Client: What surface of the target, a GrpB family protein from Halieaceae, does the binder cover?

Consultant: A patch of helices with neighbouring strands and loops, mixing hydrophobic and charged side chains. All structures and binding outcomes here come from computation, and none is measured.

Client: The target sequence is: MIELYKIEDIQLQIDSTAEQLIARCTALLPDASIHHIGSSSIPGALTKGDVDILVVAEHNRYADARRSLDEVFSHNPDMAPEEGFTSYSGCHHGCDYGVQLVAQDDSKCGFLAFRQALVANSALLQEYNAIKRSAQSGSMEDYRAAKAAFVERILSQVTAWHGARAQPNDG

The starting nanobody, numbered sequentially rather than by an antibody scheme, is: QVQLVESGGGLVQAGGSLRLSCAASGSTSNIIEIGWYRQAPGKQRELVAAIFFGISTDYADSVKGRFTLSRDNAKNTVYLQMNSLKPEDTAVYYCNVAKGNSYWGQGTQVTVSS

Co-folded model of the target and the binder:
């Protein structure tokens, strides 16, 4: 089953790793948007204790960004590079991490919107944690289906809001 | 609204390689998750590998280091490169997309002989 921790139990390790990775990426890529993402970036979230850093480069800067990151980080052997996306992985003082380089693209930035919704709403976070706890005793297929449905529901609400571009009360 | 067509299965000797392909068509924007499951005779279907939000990968422990996901977004195709195949990898492999509903391919048979 999935081993999960409350972020508060391992906060110092997560913070140290995230700070180091963000500092390195910022120094290499001052024009990129750099974000701590995933469950370890959400206060109160159940997490595996790994750190993920999202690096968003404009399309015309992606190739240069990749060359810079290639010199510092190792490619993730579990994820082949694709057009506009390169995954890196490593370990910092026992903390597994990923660095995810993306060309700016609404579909890959959905992870940022999802994170923001959970940070802003504790009831949504509790629901998400409940789904994760069910994975400890249930099937992986059911867990992943529930997770994907939850994520889609959250993103639908955000997309409808931004896509409408209208006053909030248009309803 | 998403149609999935799998290919690349077959018979291979242990230690060999295969590459599975899953071509997606229809409403393929904003996919939350895409990946591969497998089902061996008499067993429950299990996750093999998946990409969440296009950036976060998860692999079954039994395939880590041997199987690799990749995508060709221009062709709306996801691949599963399977190396160092073992007889226990024998199963029907299914492509899965989560977008509103869960969509499944027809499955492709992989048989690994010892």
């Amino acid at each position: 089953m999935i081993e999960l921790y409350k972020i508060e139990d391992i906060q110092l390790q997560i913070d140290s790793t995230a700070e180091q990775l963000i500092a390195r990426c910022t120094a290499l890529l001052p024009d990129a948007s750099i974000h701590h993402i995933g469950s370890s970036s959400i206060p109160g979230a159940l997490t595996k204790g790994d750190v993920d850093i999202l690096v968003v480069a404009e399309h015309n800067r992606y190739a240069d960004a990749r060359r810079s990151l290639d010199e510092v980080f190792s490619h993730n052997p579990d994820m082949a590079p694709e057009e506009g996306f390169t995954s890196y992985s490593g370990c910092h003082h026992g903390c597994d991490y990923g660095v995810q380089l993306v060309a700016q693209d609404d579909s890959k930035c959905g992870f940022l919107a999802f994170r923001q919704a959970l940070v802003a709403n504790s009831a949504l976070l509790q629901e998400y944690n409940a789904i994760k706890r069910s994975a400890q005793s249930g099937s992986m297929e059911d867990y992943r289906a529930a997770k994907a449905a939850f994520v889609e529901r959250i993103l639908s609400q955000v997309t409808a809001w931004h896509g409408a571009r209208a006053q909030p009360n248009d309803g | 609204q998403v149609q999935l067509v799998e290919s690349g299965g077959g018979l291979v000797q242990a230690g060999g390689s295969l590459r599975l392909s899953c071509a997606a068509s229809g409403s393929t924007s904003n996919i939350i998750e895409i990946g591969w499951y497998r089902q061996a005779p008499g067993k429950q279907r299990e996750l093999v590998a998946a990409i969440f939000f296009g950036i976060s990968t998860d692999y079954a422990d039994s395939v880590k280091g041997r199987f690799t996901l990749s995508r060709d977004n221009a062709k709306n195709t996801v691949y599963l490169q399977m190396n160092s195949l073992k007889p226990e990898d024998t199963a029907v492999y299914y492509c899965n997309v989560a977008k509103g509903n869960s969509y499944w391919g027809q499955g492709t048979q992989v048989t690994v002989s010892s």

Each trial makes a replacement in the incumbent, the best binder so far. How does I55->V, in CDR2, alter recognition of the target?

Consultant: Predicted recognition worsens. I55 nestles against the target's F85, K108 and F111, while valine yields no reliable pose. Being one carbon smaller, it may underfill that space.

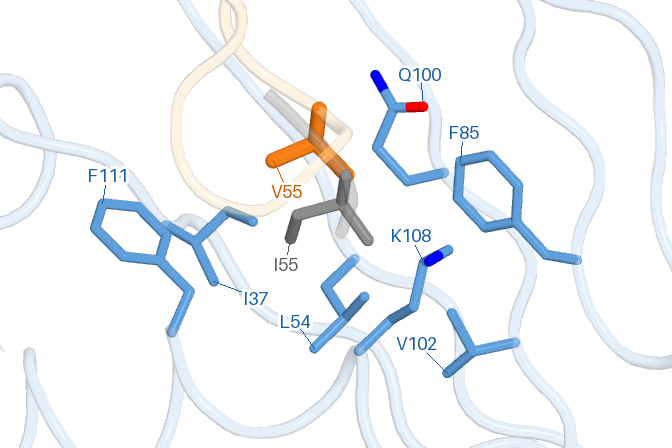
I55->V near the target's F85, K108 and F111, with the old side chain gray, the new one orange and target residues blue. Each close-up shows one of several predicted models, with close polar atoms joined by dashes; the text goes by what most predictions agree on, which may be fewer bonds.

Client: Would N30->R, in CDR1, bind weaker or stronger?

Consultant: Stronger, the prediction says, so it becomes the incumbent. Neither side chain touches the target consistently, leaving the gain unexplained.

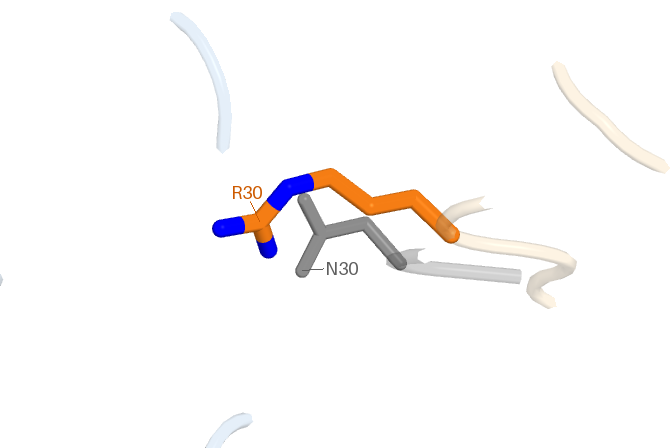
N30->R, with no target residue near enough to draw.

Client: Does I55->R bind less well than the incumbent?

Consultant: Yes, far less well in the model. Isoleucine now meets the target's F85, Q100, K108 and F111; arginine has no dependable placement. A long cation probably suits neither the aromatic rings nor K108's charge.

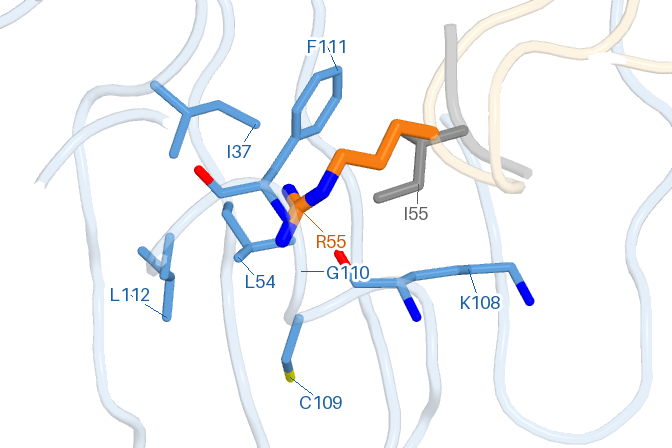
I55->R laid onto the earlier pose, near the target's K108 and F111.

Client: What does K99->Y, in CDR3, do to recognition?

Consultant: It is predicted to worsen sharply, with no convincing pose. K99 only grazes the target's E152, too little to explain this. Its charge or its support for the loop might matter.

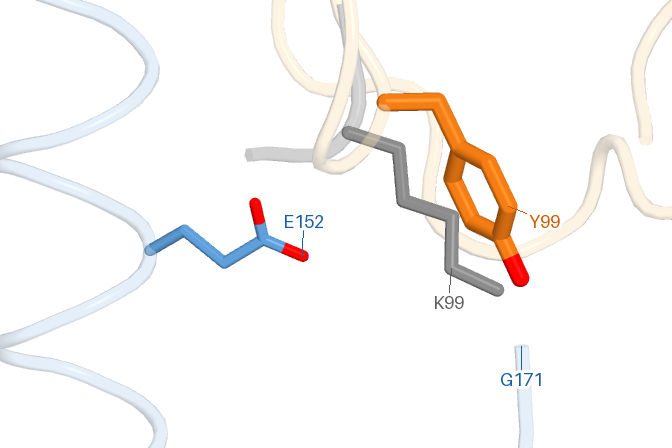
K99->Y near the target's E152 and G171.

Client: Is E33->D, in CDR1, weaker or stronger?

Consultant: Much weaker, by prediction. E33 forms a salt bridge with the target's R144, and the variant cannot be placed confidently. Aspartate keeps the charge but may lack the reach.

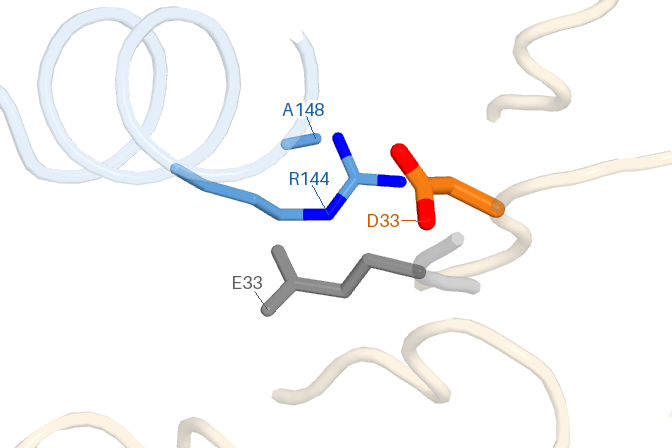
E33->D near the target's R144 and A148.

Client: Does F53->M, in CDR2, bind less well?

Consultant: No, it is predicted to bind better and is carried forward. Phenylalanine lies against the target's G110, F111, F114, V151 and L155; methionine keeps only G110, F111 and V151. Perhaps a flexible hydrophobic chain fits more comfortably than a rigid ring.

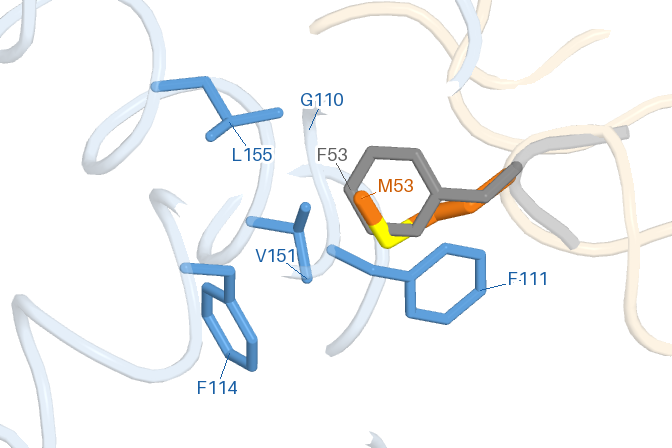
F53->M among the target's G110, F111, F114, V151 and L155.

Client: How does I51->Y, also in CDR2, affect recognition?

Consultant: Modelled recognition worsens. Both residues rest on the target's M79, and the binder's D58 even gains packing against the target's R144. The contacts don't account for the loss, though the ring might crowd the binder's own structure.

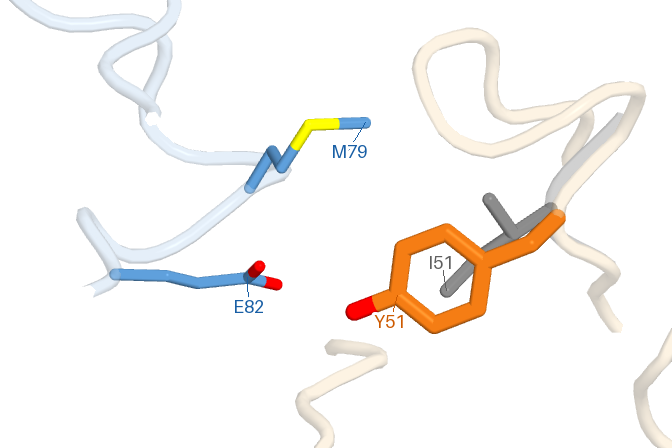
I51->Y near the target's M79 and E82.

Client: Would D58->W, in the same loop, be weaker or stronger?

Consultant: The expected binding is far weaker. D58 pairs with the target's R144, while tryptophan gives no trustworthy pose. A bulky neutral ring cannot supply that salt bridge, which probably matters.

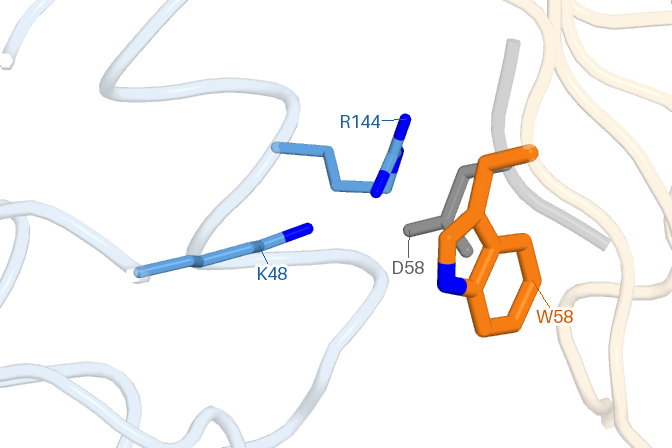
D58->W laid onto the earlier pose, near the target's K48 and R144.

Client: Does S56->L, in CDR2, bind less well?

Consultant: No, predicted binding improves, making this the incumbent. Serine has no lasting contact, but leucine reaches the target's D52, Q100 and F111. The binder's D58 adds a salt bridge to the target's K48 and packing on R144, and framework T68 hydrogen-bonds to the target's P77 backbone. Filling this gap may settle the surrounding interface.

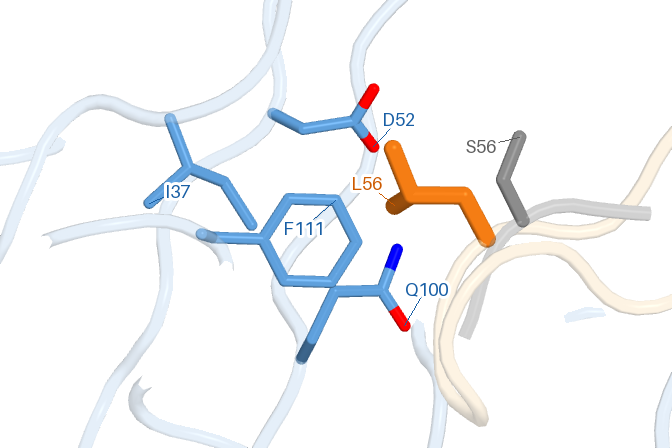
S56->L near the target's D52, Q100 and F111.

Client: With L56 in place, how does D58->W alter recognition?

Consultant: Predicted recognition again falls steeply, without a credible pose. D58 now bridges to both K48 and R144 on the target, so tryptophan gives up two charge partners.

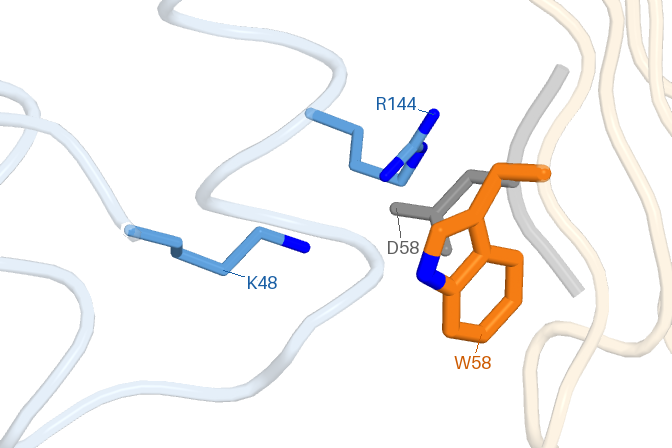
D58->W laid onto the L56 design's pose, near the target's K48 and R144.

Client: And D58->L, weaker or stronger?

Consultant: Far weaker in the model, and its placement is uncertain. Leucine is much smaller than tryptophan yet forfeits the same salt bridges, pointing to lost charge more than bulk.

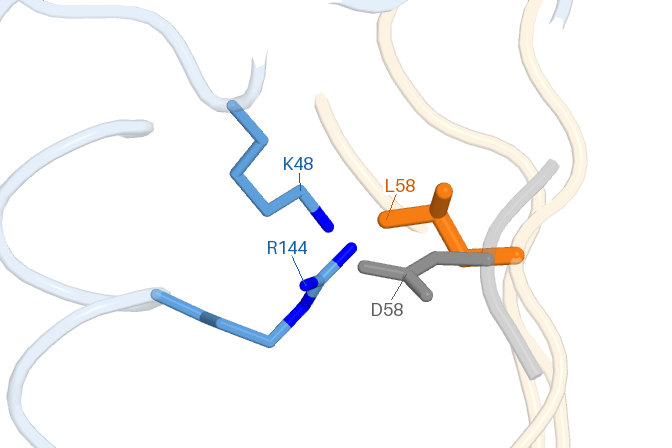
D58->L laid onto the earlier pose, near the target's K48 and R144.

Client: Does L56->G bind less well?

Consultant: Yes, according to the prediction. Leucine's packing on the target's D52, Q100 and F111 shrinks to a brush with F111. The binder's D58 loses the target's K48, and T68 loses P77 and M79. This largely reverses leucine's gains, suggesting that its side chain supports them.

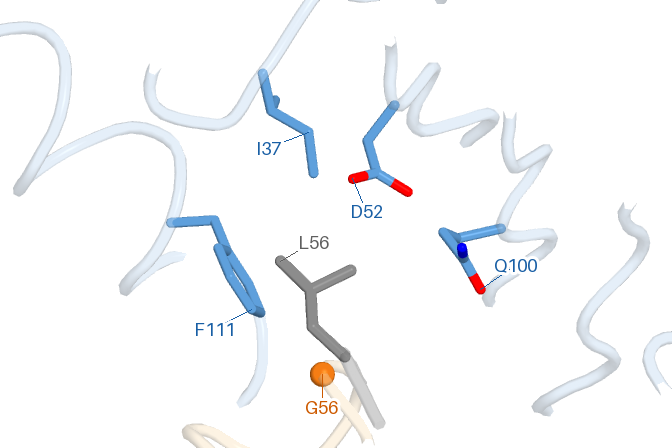
L56->G near the target's D52, Q100 and F111.

Client: What happens to recognition with I32->M, in CDR1?

Consultant: It is about unchanged in the model, so I32 stays. Methionine retains the target's V151 and E152 but not A148. The binder's F52 and R71 also lose packing on the target's F111 and M79, respectively. This spot seems to tolerate either hydrophobic shape.

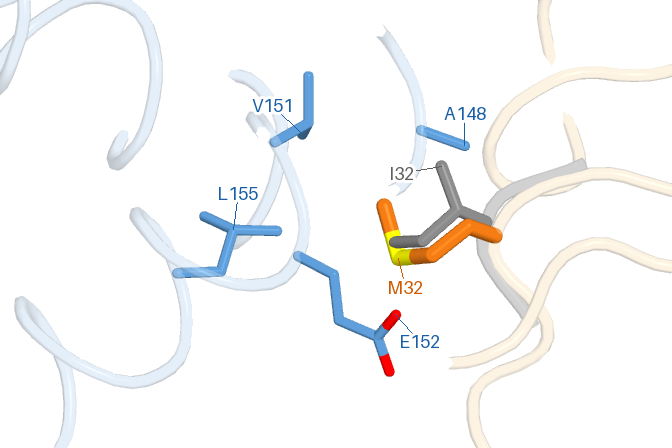
I32->M near the target's A148, V151 and E152.

Client: Would E33->W be weaker or stronger?

Consultant: Much weaker, as computed. The salt bridge to the target's R144 gives way to packing on A148, apparently a poor exchange. The binder's L47 also loses the target's M140, and D58 its bridge to K48.

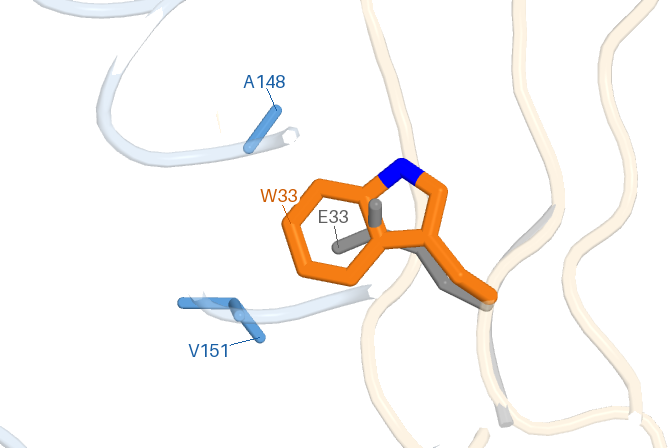
E33->W with the old binder laid onto the new pose, near the target's A148 and V151.

Client: Does M53->R bind less well?

Consultant: Yes, predicted binding drops greatly, and no pose is convincing. Methionine sits against the target's G110, F111 and V151. Arginine is flexible too, but its charge is probably unwelcome on this nonpolar patch.

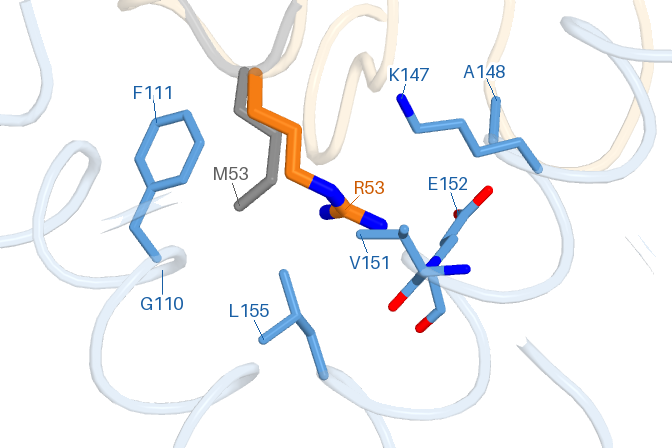
M53->R laid onto the earlier pose, near the target's G110, F111 and V151.

Client: How does E33->G change recognition?

Consultant: Modelled recognition worsens greatly, with no reliable pose. Glycine offers the target's R144 no side chain. Together with aspartate and tryptophan, this suggests that position 33 needs both glutamate's charge and its length.

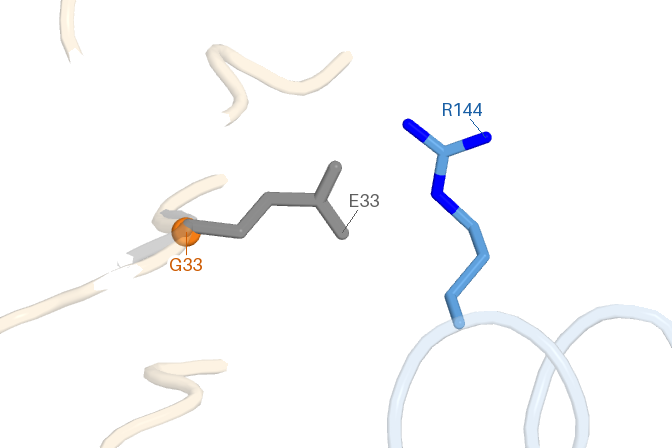
E33->G laid onto the earlier pose, near the target's R144.

Client: Which design is best overall?

Consultant: N30->R + F53->M + S56->L, predicted to bind far better than the start, with a confidently modelled interface. Its sequence is: QVQLVESGGGLVQAGGSLRLSCAASGSTSRIIEIGWYRQAPGKQRELVAAIFMGILTDYADSVKGRFTLSRDNAKNTVYLQMNSLKPEDTAVYYCNVAKGNSYWGQGTQVTVSS

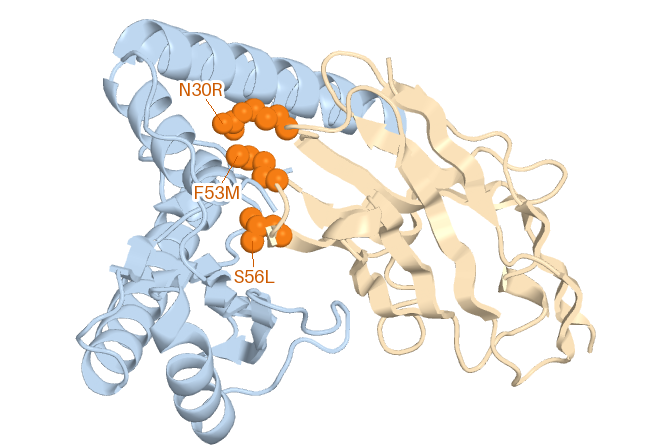
The final complex, target pale blue and binder pale orange, with the changed side chains as orange spheres.

Client: What does this target want from a binder?

Consultant: The predictions favor acids facing its R144, namely the binder's E33 and D58, the latter also reaching K48. Around the target's F111 they favor hydrophobic CDR2 side chains: methionine at 53, isoleucine at 55 and leucine at 56. Position 32 accepts isoleucine or methionine, while R30, I51 and K99 are preferred for unclear reasons. The binder's F52 and its framework salt bridges, R45 to the target's E141 and R71 to E82, also contribute contacts, but no trial replaces them.

The predictions argue against shortening E33, neutralising either acid, putting arginine at 53 or 55, shrinking 55 or 56, and placing tyrosine at 51 or 99.